The target was an OST-HTH/LOTUS domain-containing protein from Flammeovirgaceae, and the sequence used may be just one domain of it. Its site combined helical surface with neighbouring loops and a little strand. The binder was an antibody Fv.

Target sequence: MENLEIEKVIKNALAESCDETGWANLAKVGTELRKNGVKYGKLSRFFNNYQDLVEVKTDYSINPPVVYAKLREHQEELAS

Starting Fv: VH: EVQLQQSGPELVKPGASVKISCKASGYSFTKSPMHWVKQSHGKSLEWVGYTLLKYGITGYNQKFKSKATLTLDNSSRTAYMELRSLTSEDSAVYYCVRSYDPDQRDDIYYWGQGTTLTVSS VL: DIKMTQSPSSMYASLGERVTITCKASQGIDIDFSWFQQKPGKSPKTLIYRETDLADGVPSRFSGSGSGQDYSLTISSLEYEDMGIYYCLQDDGFILTFGAGTKLELK

The predicted pose of the binder on its target:
Amino acid sequence: MENLEIEKVIKNALAESCDETGWANLAKVGTELRKNGVKYGKLSRFFNNYQDLVEVKTDYSINPPVVYAKLREHQEELAS
Amino acid sequence: EVQLQQSGPELVKPGASVKISCKASGYSFTKSPMHWVKQSHGKSLEWVGYTLLKYGITGYNQKFKSKATLTLDNSSRTAYMELRSLTSEDSAVYYCVRSYDPDQRDDIYYWGQGTTLTVSS
Amino acid sequence: DIKMTQSPSSMYASLGERVTITCKASQGIDIDFSWFQQKPGKSPKTLIYRETDLADGVPSRFSGSGSGQDYSLTISSLEYEDMGIYYCLQDDGFILTFGAGTKLELK
Repeated sequence: MENLEIEKVIKNALAESCDETGWANLAKVGTELRKNGVKYGKLSRFFNNYQDLVEVKTDYSINPPVVYAKLREHQEELAS
Repeated sequence: EVQLQQSGPELVKPGASVKISCKASGYSFTKSPMHWVKQSHGKSLEWVGYTLLKYGITGYNQKFKSKATLTLDNSSRTAYMELRSLTSEDSAVYYCVRSYDPDQRDDIYYWGQGTTLTVSS
Repeated sequence: DIKMTQSPSSMYASLGERVTITCKASQGIDIDFSWFQQKPGKSPKTLIYRETDLADGVPSRFSGSGSGQDYSLTISSLEYEDMGIYYCLQDDGFILTFGAGTKLELK
């Protein structure tokens, strides 16, 4: 699967999994990615390769902490 | 390079407490969990818990929650595990374990040399 | 309950033989999977991390495979120095879960 196709699948998975704030639980995102043929070992590490597209945060106020992902809103396209 | 140097062997009486240390060398002390692991009978590996310095978080395996206390001293880059109310069941080799990724410093496990604890009357 | 099933618990093998050890992880969505070797009287030594990556200084006859819940460690051609106990490790970022170990002995 080409990198651009993988990025499209990532965008769709986040859209399907996010709440109203745009944040998605990592487990839900992972399920959607696997349904669409994206292979990964540890998803939070996989997203390190897509840092321009995906923001990852960990909620350390919960023990054990919970990991979330969000599509980055800032895009380097055209000045509006 | 990550190196974990543990304190020497301990011989203690039942009912006592012991504090085992693990001195870390390297830059990643604050960013990775420092884990503690108990090895019984030269084989059985049990996770005791972890500390994560950056966020001041400590997590325990429920089995060890009343037995162990995990602390850190950033100034000396040393992790500590205190074991209390010792019994013969606590006799084991204890390891500190740290993740270190050569690319990102978080994925390769480095093990201390182990600290042998013998609880004997 | 997090569980890790490692098989076999022990095995005998001849020099030059292909050896495969398996682990089934109880959770497979966001974990790091590793393999360790421990020789008598020594601390564990990392063989494989991130499911398939060979640790520095580990011979290329060792390989890791698998994803999700099913993982394998393979020794392509057994050497005398490979005797010891092998463990798998599942790490979800905060909780470590070990397999029970596989004792590998020379036949």

Heavy- and light-chain residues are marked H: and L: and numbered sequentially along each chain, not by an antibody scheme. Residues without a prefix belong to the target. Every structure and every verdict on binding here came from prediction, with nothing measured.

In the starting model, CDR-L1 lay along Ala27, Arg34 and the stretch from Lys42 to Ser44. L:Asp32 formed salt bridges with Lys42 and Arg45, and H:Asp107 also paired with Arg45. CDR-H2 met the loop carrying Tyr60 and Asn63, while L:Phe94 rested against Tyr60 and Pro65. Each mutant was built on the best design so far, called the reference, and judged against it.

L:Ile31Val was predicted to be beneficial. This CDR-L1 residue only grazed Gly41 and Lys42, both before and after losing a methyl group. Next door, L:Asp30 gained a backbone hydrogen bond to Lys42, so the smaller side chain may have let the loop settle more closely. The mutant became the reference.

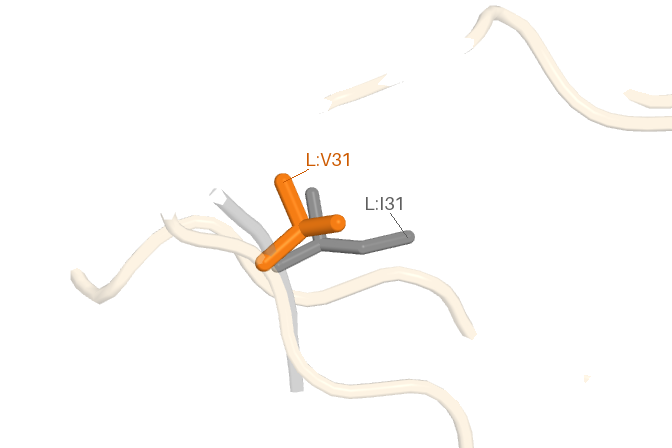
L:Ile31Val, with no target residue near enough to draw; in the close-ups the old side chain is gray, the new one orange and target residues blue. Here and below, any dashes link polar atoms that lie close in one sampled model; the description keeps to bonds found in a majority of the models.

H:Gly59Asp was predicted to be strongly deleterious. The glycine, in CDR-H2, had sat at the very edge of contact with Asn63, and with aspartate the complex could not be modelled with confidence. There may have been little room for a side chain, or for a charge, so near that loop.

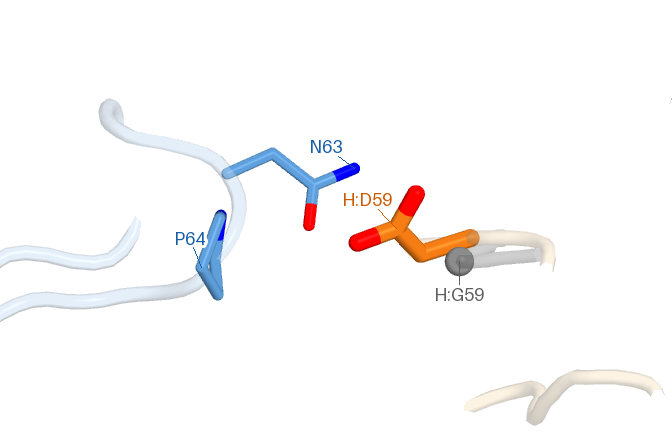
H:Gly59Asp laid onto the earlier design's pose, beside Asn63 and Pro64.

For H:Gly59Val, the predicted effect was strongly deleterious. Again no reliable pose emerged. Since an uncharged side chain failed as an acidic one had, bulk near Asn63 or a need for glycine's backbone freedom seemed a likelier explanation than charge. Glycine stayed.

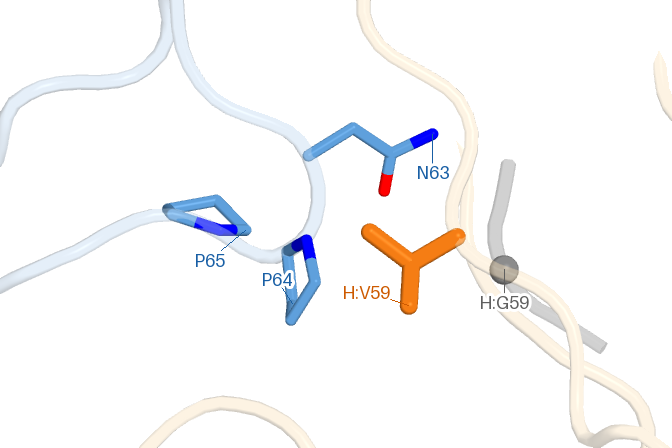
H:Gly59Val with Asn63, Pro64 and Pro65.

L:Ile29Val was predicted to be beneficial. Isoleucine had packed against Ala27, Gly30, Tyr40 and Leu43, with a backbone-to-backbone hydrogen bond to Leu43. Valine gave up the packing on Leu43 but kept the rest, including that bond. Meanwhile H:Ile57 shifted from Tyr60 to Pro65. The hydrophobic patch was perhaps shallow enough to suit the shorter branched side chain better, and the replacement was carried forward.

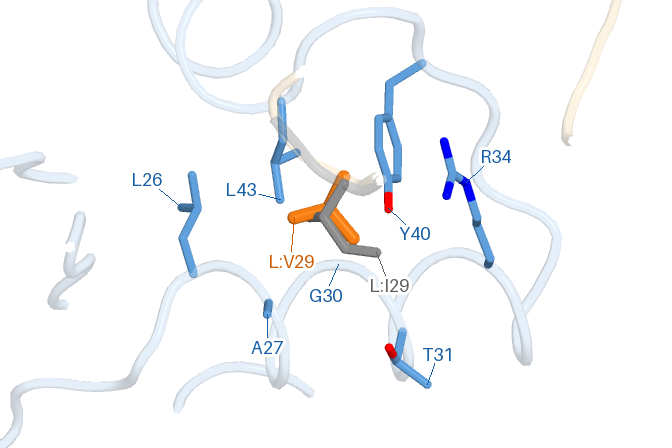
L:Ile29Val among Leu26, Ala27, Gly30, Thr31, Arg34, Tyr40 and Leu43.

The pair H:Thr58Ile/L:Val29Gln came out as deleterious in the prediction. Glutamine lay against Arg34, abandoning valine's hydrophobic patch and the backbone bond to Leu43. CDR-L1 made new contacts with Gly41 and Leu43, but L:Gly28 lost its hydrogen bond to Arg34 and L:Asp30 its packing on Leu26. In CDR-H2, position 58 no longer bonded to Asn63 through its backbone. A long polar side chain plausibly fitted the patch poorly, although this mutant could not separate the two replacements. It was set aside.

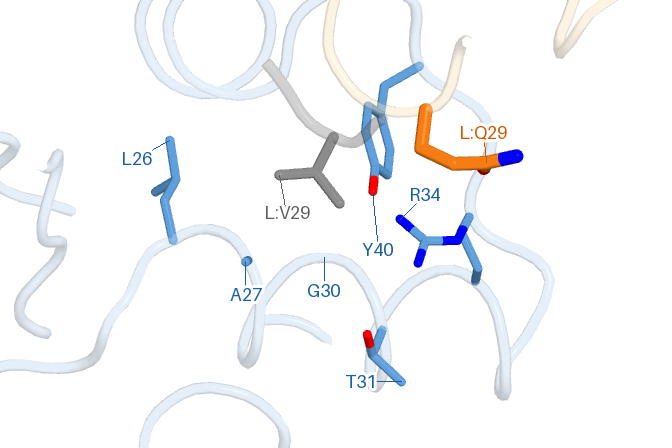
L:Val29Gln with Leu26, Ala27, Gly30, Thr31, Arg34 and Tyr40.

H:Tyr55Trp/L:Val31Tyr was predicted to be strongly deleterious. H:Tyr55 had packed against Tyr60, and L:Val31 had skimmed Gly41 and Lys42. With both enlarged, the model found no dependable placement for the Fv. Crowding at either position was possible, and neither could be singled out.

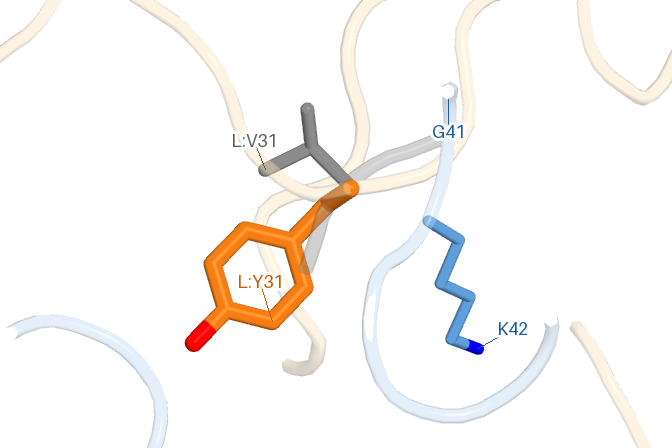
L:Val31Tyr beside Gly41 and Lys42.

With H:Ile57Leu/L:Gly93Lys, the predicted effect was beneficial. Leucine kept isoleucine's contact with Pro65 and also reached Asn63. In CDR-L3, where glycine had hardly met Lys42, the new lysine packed against Pro65, presumably through its aliphatic stem. It also brought a positive charge close to Lys42, and L:Asp30 lost its backbone bond to that residue. Fuller coverage of the Asn63–Pro65 loop may have outweighed those costs, though the credit could not be divided. Both replacements entered the reference.

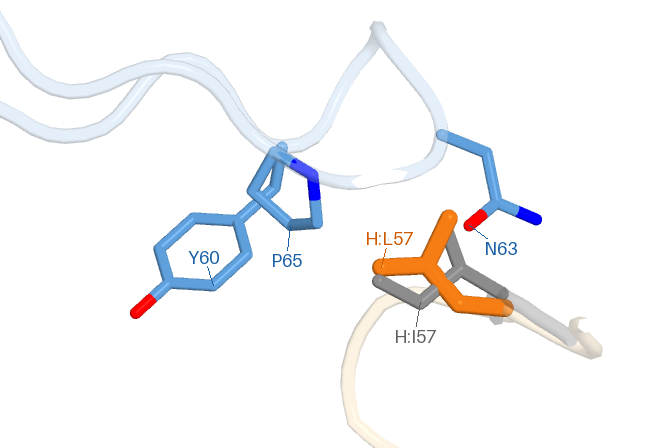
H:Ile57Leu with Tyr60, Asn63 and Pro65.

H:Tyr50Leu was predicted to be strongly deleterious. This CDR-H2 tyrosine had hydrogen-bonded to Asn63, which a leucine side chain cannot do, and the mutant had no trustworthy pose. The hydroxyl probably helped locate the target loop, but the loss of the aromatic ring could also have mattered.

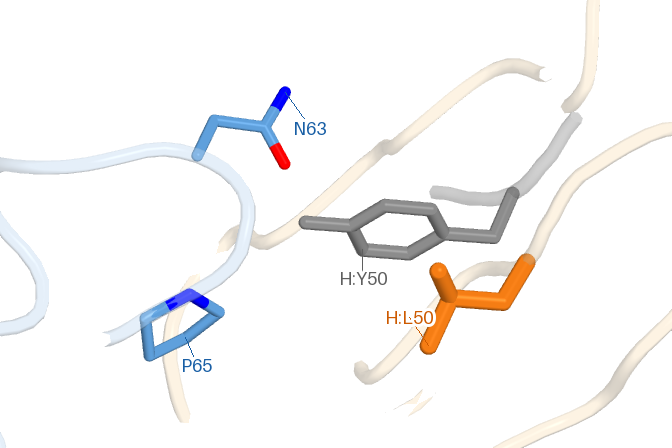
H:Tyr50Leu near Asn63 and Pro65.

The prediction for H:Ile108Lys was strongly deleterious. This CDR-H3 isoleucine had made no consistent contact with the target, yet lysine left the pose uncertain. Contacts did not explain the result. The isoleucine may have supported the loop's shape, or the added positive charge may have been unwelcome near a basic site.

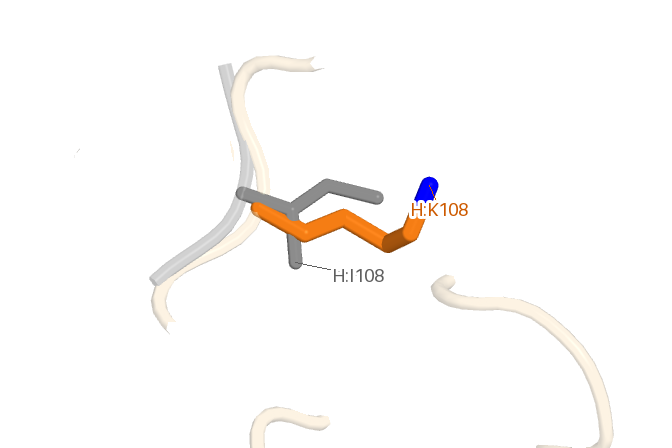
H:Ile108Lys laid onto the earlier design's pose, with no target residue close enough to draw.

H:Tyr55Arg was predicted to be strongly deleterious. Arginine still lay against Tyr60, as tyrosine had. Elsewhere L:Lys93 picked up Val67 and L:Val29 lost touch with Gly30. These modest shifts hardly accounted for so large a drop, which suggested that the kind of side chain facing Tyr60 mattered as well as the contact itself.

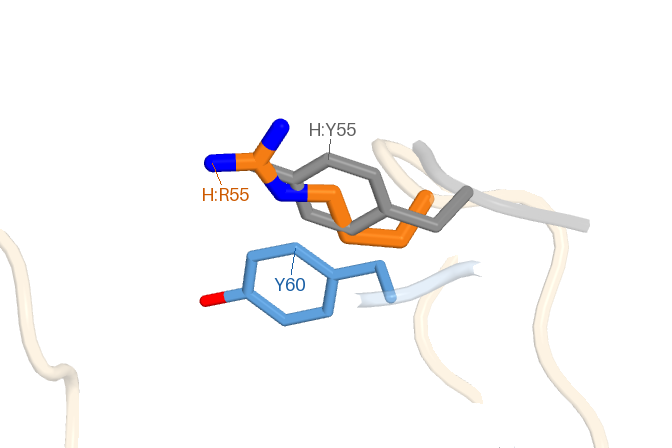
H:Tyr55Arg against Tyr60.

H:Tyr55Lys had a strongly deleterious predicted effect. Lysine also reached Tyr60, and L:Val29 again lost Gly30. Both flexible, positively charged side chains thus seemed poor substitutes for the tyrosine ring, whether through looser packing or through their charge. The reference kept H:Tyr55.

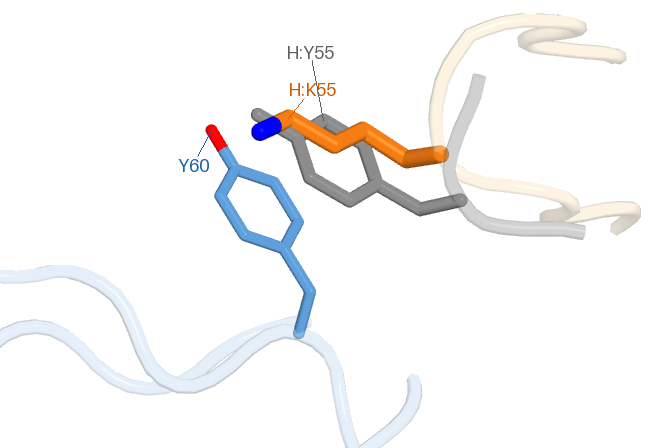
H:Tyr55Lys against Tyr60.

L:Val31Ser/L:Phe94Met was predicted to be deleterious. Serine brushed Gly41 and Lys42 much as valine had. In CDR-L3, phenylalanine had spanned Tyr60 and Pro65, whereas methionine met only Pro65, and L:Lys93 lost its own contact with that proline. Thinner packing on the loop was the most visible cost, though the serine may have contributed. Neither replacement was kept.

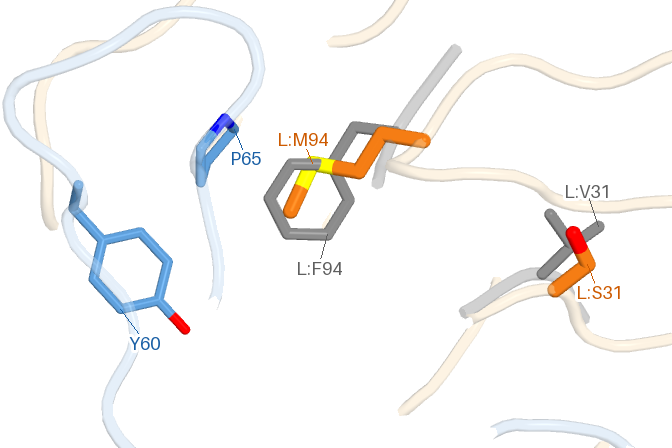
L:Phe94Met and L:Val31Ser, with Tyr60 and Pro65.

For L:Gly28Glu, the prediction was strongly deleterious. The glycine backbone had hydrogen-bonded to Arg34. Glutamate instead formed a salt bridge with Arg45, with the Fv in a different pose. A side chain here may have been incompatible with the original seating of CDR-L1, and the new ion pair did not make up for the change.

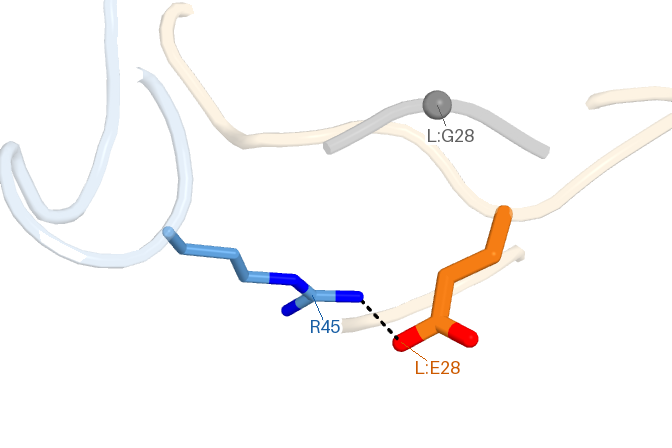
L:Gly28Glu and Arg45, with the old binder laid onto the new pose.

L:Asp32Gly was predicted to be strongly deleterious. Aspartate had packed against Lys42 and formed salt bridges with both Lys42 and Arg45. Without it, no convincing pose remained. The carboxylate probably anchored CDR-L1 at this basic patch, and glycine may also have loosened the loop.

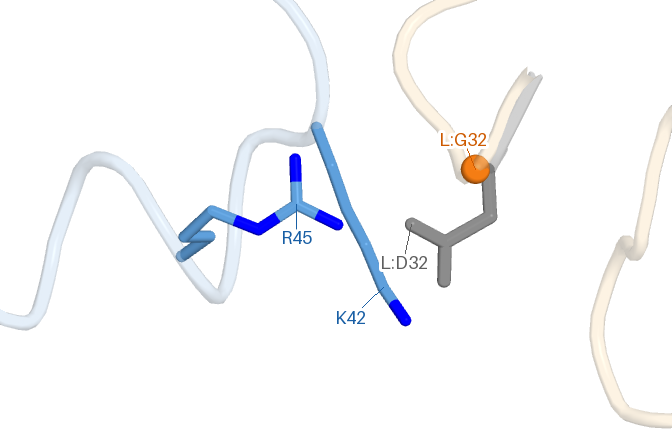
L:Asp32Gly laid onto the earlier design's pose, beside Lys42 and Arg45.

Together, H:Tyr55Phe/L:Gly28Asp/L:Asp30Ile were predicted to be strongly deleterious. The Fv moved to another pose, in which H:Phe55 lay against Lys8, Val9, Asn12 and Asn36 instead of Tyr60. Neither new light-chain residue held a lasting contact. Gone were the bond from L:Gly28 to Arg34, the packing of L:Asp30 on Leu26 and Lys42, and its hydrogen bonds to the backbone and side chain of Ser44. Disruption of CDR-L1 was a plausible cause, consistent with L:Gly28Glu, but no replacement was isolated. The reference stood.

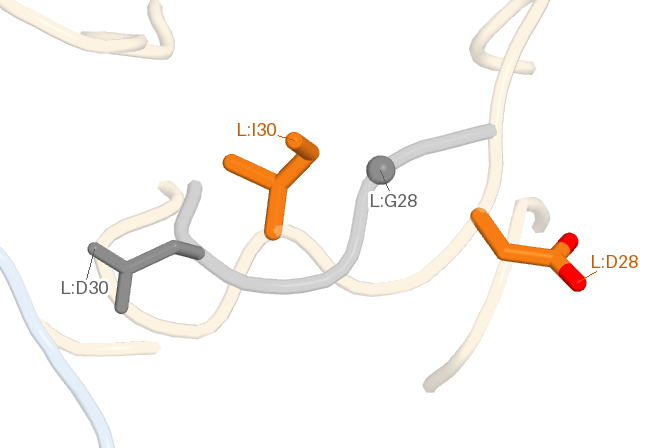
L:Asp30Ile and L:Gly28Asp, with the old binder laid onto the new pose and no target residue near enough to draw.

H:Thr58Ile/H:Pro102Ile/H:Arg105Gly was predicted to be beneficial. This time H:Ile58 kept the backbone hydrogen bond to Asn63, which pointed toward L:Val29Gln as the trouble in the earlier pair. In CDR-H3, H:Ile102 packed against Tyr60, where proline had made no stable contact. Position 105 had no persistent target contact as either residue, but the change removed a positive charge from a binder facing a basic site. L:Glu51 also gained contact with Gly41. Added packing and reduced repulsion were both reasonable explanations, and all three replacements were adopted without individual credit.

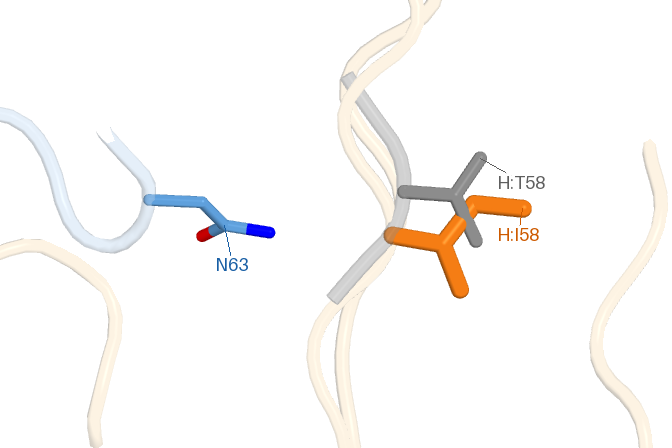
H:Thr58Ile beside Asn63.

That mutant was the best design overall, with predicted binding far better than the start and a confidently modelled interface. It carried H:Ile57Leu/H:Thr58Ile/H:Pro102Ile/H:Arg105Gly and L:Ile29Val/L:Ile31Val/L:Gly93Lys.

Final Fv: VH: EVQLQQSGPELVKPGASVKISCKASGYSFTKSPMHWVKQSHGKSLEWVGYTLLKYGLIGYNQKFKSKATLTLDNSSRTAYMELRSLTSEDSAVYYCVRSYDIDQGDDIYYWGQGTTLTVSS VL: DIKMTQSPSSMYASLGERVTITCKASQGVDVDFSWFQQKPGKSPKTLIYRETDLADGVPSRFSGSGSGQDYSLTISSLEYEDMGIYYCLQDDKFILTFGAGTKLELK

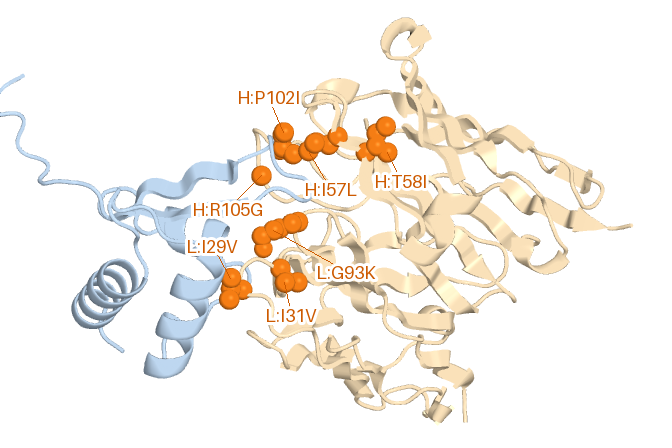
The whole final complex, with the target pale blue, the binder pale orange and side chains that differ from the start as orange spheres.

Taken together, the predictions favored acidic side chains opposite Lys42 and Arg45. L:Asp32 had the clearest support, and in the final model it shared Arg45 with L:Glu51 and H:Asp106, the latter also pairing with Lys42. They favored a close-fitting CDR-L1, with glycine at L:28 bonding to Arg34 and a small branched hydrophobe at L:29 against Ala27, Gly30 and Tyr40. Aspartate at L:30 supplied hydrogen bonds to Leu43 and Ser44, and valine was preferred to isoleucine at L:31.

On the loop from Tyr60 to Pro65, the favored designs offered aromatic and aliphatic packing from H:Leu52, H:Tyr55, H:Leu57, H:Ile102 and L:Phe94. Asn63 was held by H:Tyr50 and the backbone of H:58, with glycine kept at H:59.

The predictions disfavored the side chains tried at L:28 and H:59, removal of L:Asp32 or H:Tyr50, and positive charge at H:55 or H:108, although lysine at L:93 was tolerated as part of a pair. With less certainty, because they came in combinations, they also argued against a long polar residue at L:29 and the loss of the ring at L:94. What they rewarded was modest refitting and added hydrophobic contact around those anchors, with the pose preserved.